The target is purine-nucleoside phosphorylase from Dialister.

Target sequence: MKVIVSACLLGVPCRYKGGANTDKGVISFVAGMDVIPVCPEVAAGMPIPRPPVEILRGRIVRKDGTDMDEIYRAGARKIMKEIEGEDIAFAILKARSPTCGVHEVYDGTFSGTRVPGEGVFAAMLKEAGIPVYDEEDLAAGRIPMDIESEERNADRRN

Starting minibinder: MKKKRKELKKAYKEFKKEYKKKRKKLRKKGSEEAKEFEEEMDEMIKSVEIFFALEDYNLRENEELFKAAQQAFKEILEELEELIER

Predicted structure:
């Protein structure tokens, strides 16, 4: 079975300003799985570095108000198309990203203010029935301890 | 053999070598901007070193993503040069 992981959690320098968010816990947890690294912003054709974006009133915007929503959603859909028909067990996405945020996002004021919500790619994965977690879920023990057993059970039914 | 990952590692090594050569000039600037840049680079280097030190994972190749990361190293070096000359 295959797992989707936000590439910056794996140490790929794909953040909007060129850094990474390497998470050793995430790397250890997915060790031995078939890991699919993703960055919806890069899939949308965005460079590294790039202007930061946040979600404002349901749309992805730059600080100057430029509406980037259709471009970023197209990037997320591109990834969804690439994984179509694959048996994806779950995803671990970067917390608070406007594309990958699972529980929270920034509020569109570019001030560090957090609100409940989800990124556009996280939403698409959830709609496809793929379990979605972030690196903070893993650190808090919120990812099921028997996820390996669930994978083995699914394999046996096939 | 993970060809695209090896290419990214080579690009990273070249980036780190160039950054280390220029870091002395950056430190001579002494500005708050220069100090912030060095801190950001040190954090990025730590993160990327972890990525390349973990060779026992089955990571799917992503050519578009790895090429974008390689280009990012070049853009960062250009930003560094501008900061030094400012």
């Amino acid at each position: 079975m295959k797992v989707i992981v936000s590439a910056c959690l794996l140490g790929v320098p794909c953040r909007y300003k060129g850094g990474a968010n390497t998470d050793k816990g995430v790397i250890s947890f997915v060790a031995g799985m078939d890991v699919i690294p993703v960055c919806p912003e890069v899939a949308a054709g965005m460079p590294i570095p790039r202007p930061p974006v946040e979600i404002l009133r349901g749309r992805i915007v730059r600080k100057d108000g430029t509406d980037m929503d259709e471009i970023y959603r197209a990037g997320a859909r591109k990834i969804m198309k690439e994984i179509e028909g694959e048996d994806i067990a779950f995803a671990i996405l970067k917390a608070r990203s406007p594309t990958c945020g699972v529980h929270e996002v920034y509020d569109g004021t570019f001030s560090g203010t957090r609100v409940p919500g989800e990124g556009v790619f996280a939403a698409m994965l959830k709609e496809a029935g793929i379990p979605v977690y972030d690196e903070e879920d893993l650190a808090a023990g919120r990812i099921p301890m028997d996820i390996e057993s669930e994978e083995r059970n699914a394999d046996r039914r096939n | 053999m993970k060809k695209k990952r090896k290419e990214l590692k080579k690009a990273y090594k070249e980036f780190k070598k160039e950054y280390k050569k220029k870091r002395k000039k950056l430190r001579k600037k002494g500005s708050e901007e220069a100090k912030e840049f060095e801190e950001e680079m040190d954090e990025m280097i730590k993160s990327v070193e972890i990525f390349f030190a973990l060779e026992d994972y089955n990571l799917r190749e992503n050519e578009e993503l790895f090429k974008a990361a390689q280009q990012a190293f070049k853009e960062i070096l250009e930003e560094l040069e501008e900061l030094i000359e400012r």

The structures described here are computed, as is every effect on binding, and none comes from an experiment.

The first round makes the swap Leu59→Ile in the binder, which is expected to help greatly. Position 59 lies in the loop between the binder's second and third helices, and both side chains rest against Val35 and Pro37 on a target strand. The new contacts appear nearby, where binder Tyr57 now lies against target Ile27 and Val30 and forms a hydrogen bond to the Ile27 backbone. Isoleucine branches close to the main chain and favors an extended conformation, so it may set the loop in a shape that brings Tyr57 onto the target. This design becomes the parent sequence, the one on which further swaps are made.

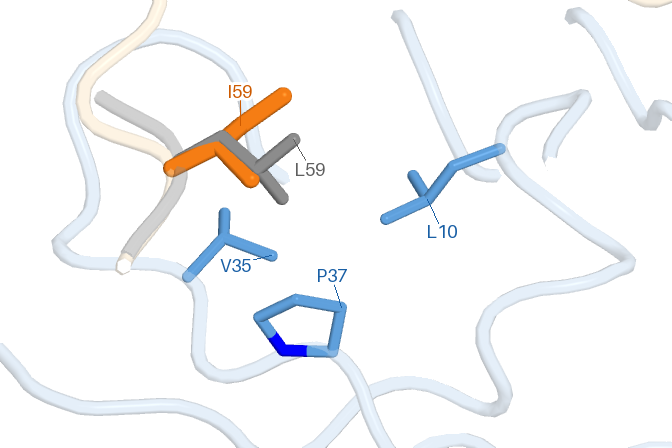
Leu59→Ile beside target Leu10, Val35 and Pro37, with the old side chain in gray, the new one in orange and the target's residues in blue. In every panel, a dashed line is a polar contact in that particular model; only those that persist from model to model count as bonds in the text.

Ser47→Asp, in the binder's second helix, is expected to make no real difference. The serine is hydrogen-bonded to target Thr22. Aspartate keeps that bond, adds one to the backbone of target Ala20, and touches both residues. The added bond may only repay the cost of drawing a charged group out of water. The parent sequence keeps Ser47.

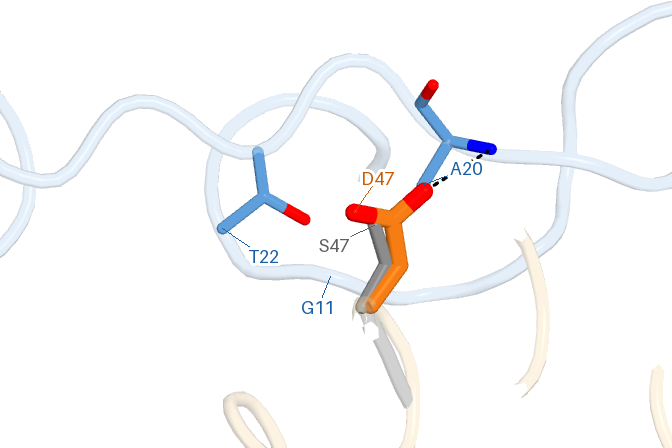
Ser47→Asp with target Gly11, Ala20 and Thr22.

One turn along the same helix, Ile50→Val leaves predicted binding about where it was. Either side chain touches target Thr22, so the extra carbon of isoleucine seems to contribute little. Ile50 stays.

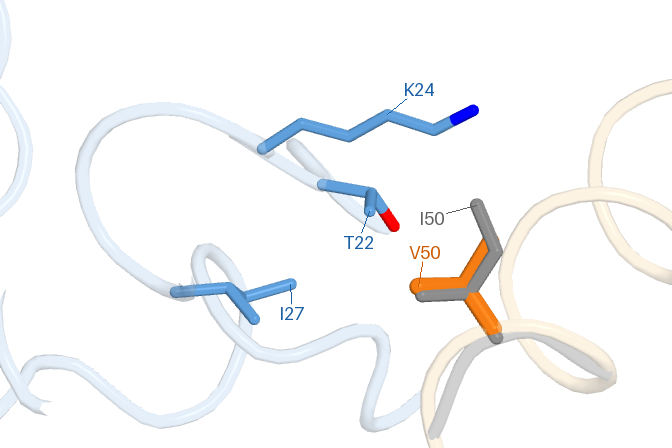
Ile50→Val with target Thr22, Lys24 and Ile27.

The next round tries Leu65→Phe in the binder's third helix, and it is expected to hurt badly. The leucine sits among target Val12, Cys14 and Val42. Phenylalanine keeps these neighbors and also reaches Ala7 and Cys39, but binder Asn62 loses its hydrogen bond to the backbone of target Pro37, and binder Glu64 comes away from Val42. The likely reading is that the rigid ring is too bulky for this hydrophobic site and displaces the binder around it. Touching more residues need not mean fitting better, and Leu65 is retained.

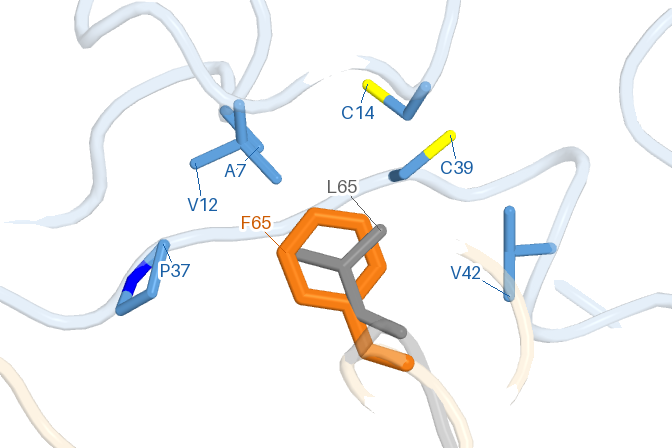
Leu65→Phe among target Ala7, Val12, Cys14, Pro37, Cys39 and Val42.

Back in the binder's loop, Tyr57→Asp is expected to hurt. In the parent sequence the tyrosine covers Ile27, Val30 and Ala31, along and just past a target helix, and bonds to the Ile27 backbone. Aspartate makes no lasting contact at all. Binder Leu54 also lets go of Ile27, binder Met44 leaves target Pro13, and Ser47 rearranges its bonding around target Ala20 and Thr22. A short, charged side chain is presumably a poor cover for this nonpolar patch. The swap is dropped.

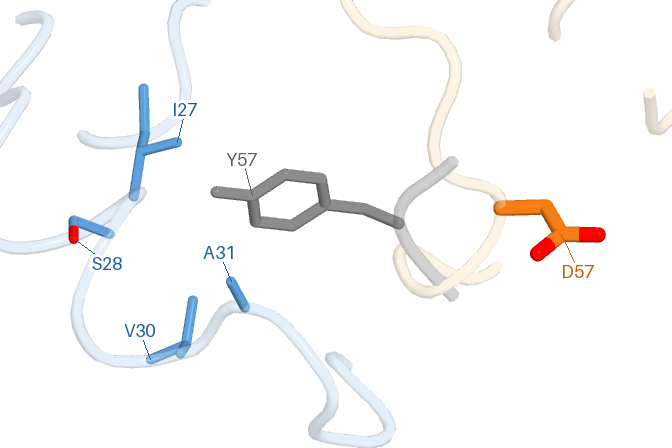
Tyr57→Asp with target Ile27, Ser28, Val30 and Ala31.

With Phe51→Ile, in the second helix, the expected effect is to hurt binding severely. The phenyl ring spans target Leu10, Gly11 and Val12, whereas isoleucine reaches only Gly11. Binder Val48 loses target Pro13, Tyr57 loses Val30, and the hydrogen bond from binder Asn58 to target Asp34 disappears. A new salt bridge between binder Arg60 and Asp34 does not make up for this. Both side chains are hydrophobic, so it is probably the reach and flat face of the ring that matter. Phe51 remains.

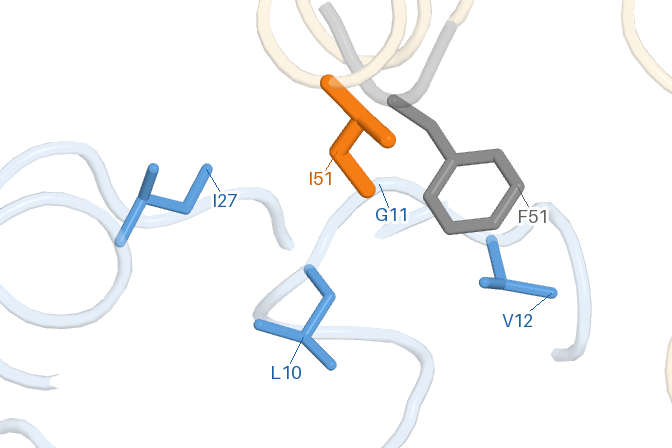
Phe51→Ile with target Leu10, Gly11, Val12 and Ile27.

Ala72→Tyr, in the third helix, is expected to help. Alanine touches only target Ile48, while tyrosine extends to Pro13, Gly18 and Pro49 as well. Aromatic rings sit well against prolines and against the exposed backbone of glycine, and here the ring appears to fill space that a methyl group leaves empty. Binder Ser47 also gains a backbone hydrogen bond to target Thr22. The design comes out ahead even though Met44 slips off Pro13 and binder Ala68 off Val42, so Tyr72 joins Ile59 in the parent sequence.

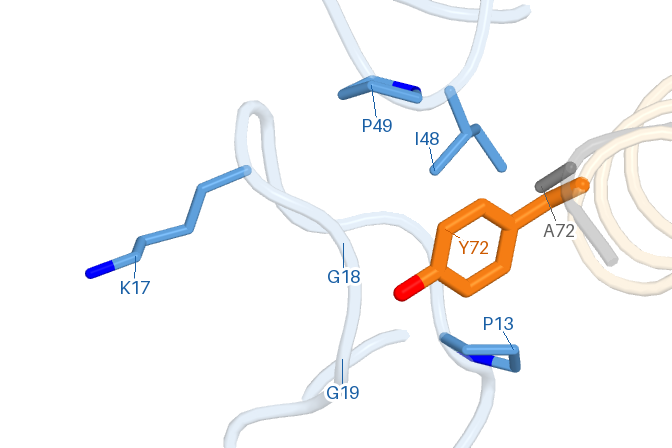
Ala72→Tyr with target Pro13, Lys17, Gly18, Gly19, Ile48 and Pro49.

A turn earlier in that helix comes Ala69→Val, also expected to help. Both residues meet target Pro13, and valine may simply fit against it more snugly. Around it, binder Met44 regains Pro13 while binder Phe73 gives it up, and Ser47 touches target Gly11 but loses its backbone bond to Thr22. With these exchanges, the contacts alone do not settle where the gain comes from. Val69 is carried forward.

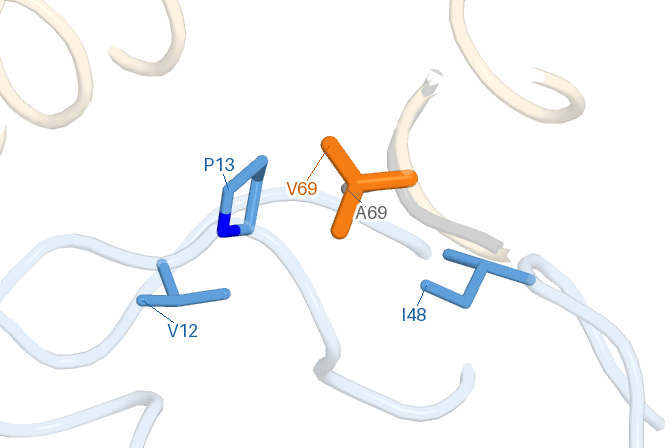
Ala69→Val with target Val12, Pro13 and Ile48.

Glu64→Arg reverses a charge near the start of the third helix, with essentially no change expected in binding. The glutamate lies against target Val42 and Ala43 and forms a salt bridge with Lys78. Arginine keeps the nonpolar contacts but puts a positive charge near that lysine. This suggests that the salt bridge is worth little, as is common where water can screen the charges. The parent sequence is unchanged.

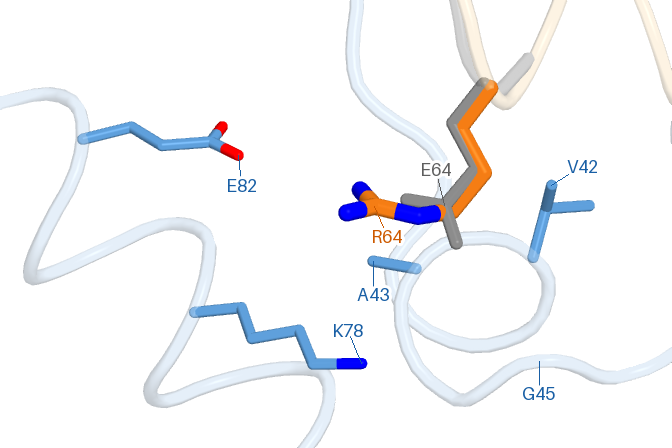
Glu64→Arg with target Val42, Ala43, Gly45, Lys78 and Glu82.

In the second helix, Met44→Arg is expected to hurt. Methionine lies across target Pro13 and Gly19. Arginine leaves the proline, runs along Gly18 and Gly19, and forms a hydrogen bond to the backbone of target Lys17. Binder Ser47 loses its touch on Gly11 and trades its side-chain bond to Thr22 for a backbone one, while binder Ile50 picks up target Lys24. The new polar contact seems a poor exchange for nonpolar cover on Pro13, and a positive charge near Lys17 may add to the cost. Met44 is kept.

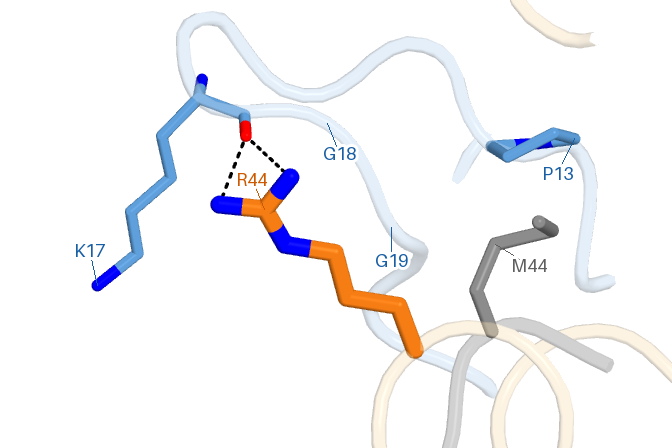
Met44→Arg with target Pro13, Lys17, Gly18 and Gly19.

The opposite exchange in the loop, Arg60→Met, is expected to be neutral. Arginine forms a salt bridge with target Glu86 but also sits near the like charge of target Lys2. Methionine removes both interactions and rests against Lys2, Val35 and Ile36. The attraction and repulsion may have roughly cancelled, and the main-chain hydrogen bond to Val35 is present with either residue. Arg60 stays in place.

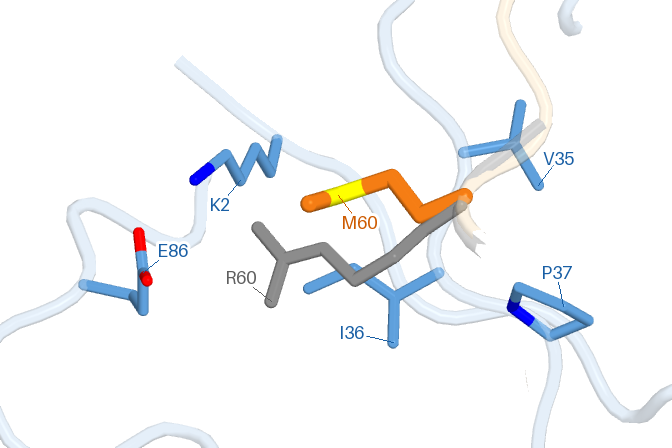
Arg60→Met with target Lys2, Val35, Ile36, Pro37 and Glu86.

Little change is expected from Asn62→Tyr, further along the loop. Asparagine bonds to the backbone of target Pro37. Tyrosine bonds to the backbone of Cys39 instead and lies along Pro37, Val38 and Cys39, while binder Leu65 also reaches Cys39. One backbone bond replaces another, and the contacts do not explain why the added surface brings no gain. The swap is not adopted.

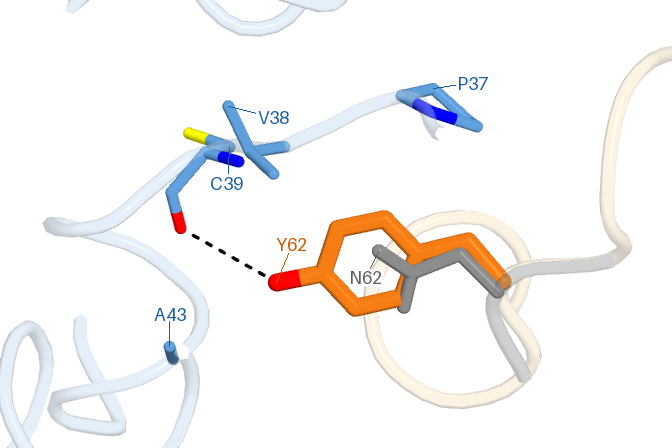
Asn62→Tyr with target Pro37, Val38, Cys39 and Ala43.

Glu64→Tyr is expected neither to help nor to hurt appreciably. The ring keeps contact with target Val42 and Ala43 and leans against Lys78 in place of the salt bridge. As with arginine, the ion pair appears dispensable, and the parent sequence keeps its glutamate.

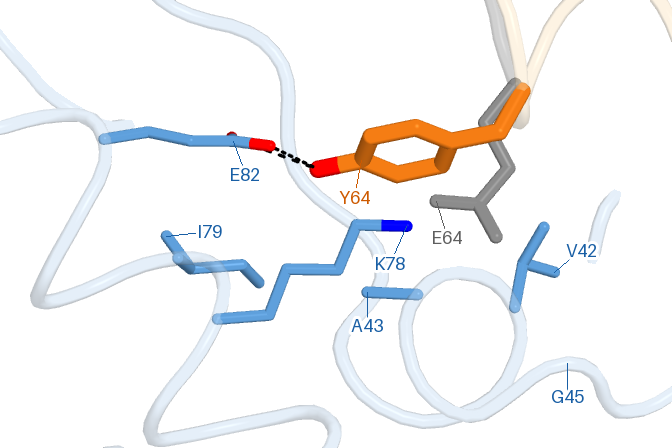
Glu64→Tyr with target Val42, Ala43, Gly45, Lys78, Ile79 and Glu82.

For Tyr57→Phe, predicted binding holds about level. Removing the hydroxyl costs the hydrogen bond to target Ile27, and the contact with Val30 goes too, but the ring still covers Ile27 and Ala31. Set beside the loss with aspartate, this points to the ring as the useful part of the residue. Tyr57 is left as it is.

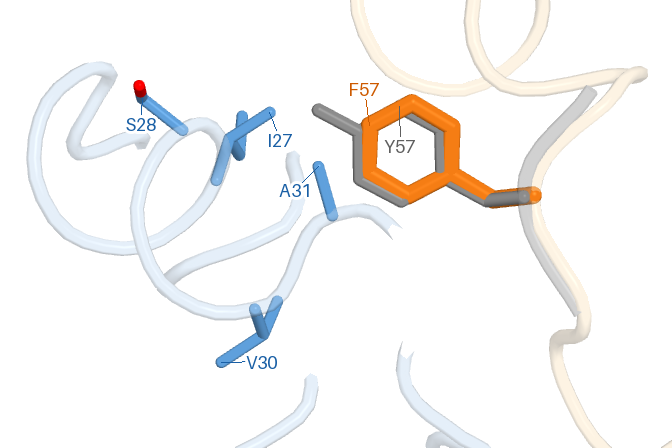
Tyr57→Phe with target Ile27, Ser28, Val30 and Ala31.

Glu64→Asn is likewise expected to have no appreciable effect. The shorter amide gives up the salt bridge to target Lys78 and the nonpolar contacts with Val42 and Ala43, and forms a hydrogen bond to the Val42 backbone. Acidic, basic, aromatic and small polar residues all fare alike here, so the position seems to ask for little. Glu64 is retained.

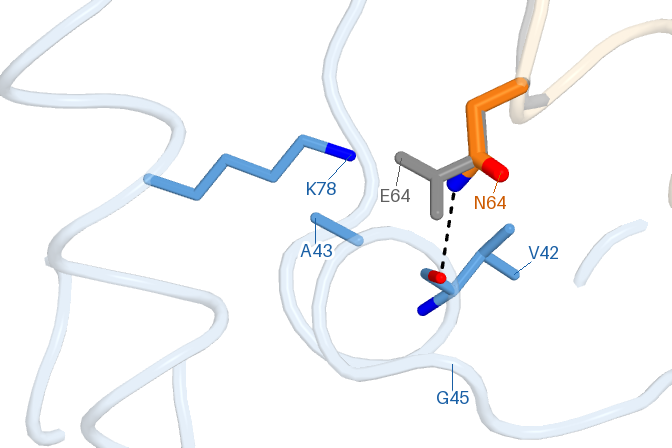
Glu64→Asn with target Val42, Ala43, Gly45 and Lys78.

The best design overall carries Leu59→Ile + Ala69→Val + Ala72→Tyr. It is predicted to bind far better than the starting minibinder, and its modelled interface is a confident one.

Final sequence: MKKKRKELKKAYKEFKKEYKKKRKKLRKKGSEEAKEFEEEMDEMIKSVEIFFALEDYNIRENEELFKAVQQYFKEILEELEELIER

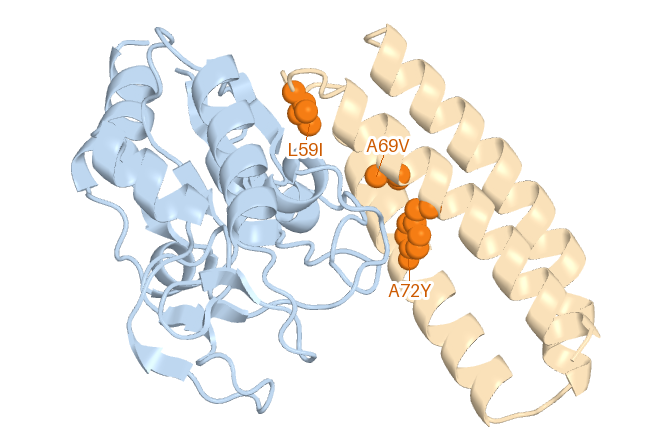
The whole final complex, with the target in pale blue, the binder in pale orange and the side chains that differ from the start as orange spheres.

For this target, the predictions favor well-fitted nonpolar cover over the loop from Leu10 to Cys14. On the binder, that means the ring of Phe51 across target Leu10, Gly11 and Val12, and a leucine at 65 among Val12, Cys14 and Val42. Target Pro13 is best surrounded by binder Met44, Val69 and Tyr72, with the tyrosine extending to Ile48 and Pro49. In the binder's loop, the predictions prefer isoleucine to leucine at 59, beside target Pro37, and an aromatic ring at 57, either tyrosine or phenylalanine, over Ile27 and Ala31.

Binder positions 47, 50, 60, 62 and 64 tolerate the alternatives tried, and neither the hydrogen bonds added there nor the salt bridges removed shift predicted binding much. The changes to avoid are a bulky ring at 65, a smaller branched side chain at 51, and a charge in place of nonpolar cover, as with aspartate at 57 or arginine at 44.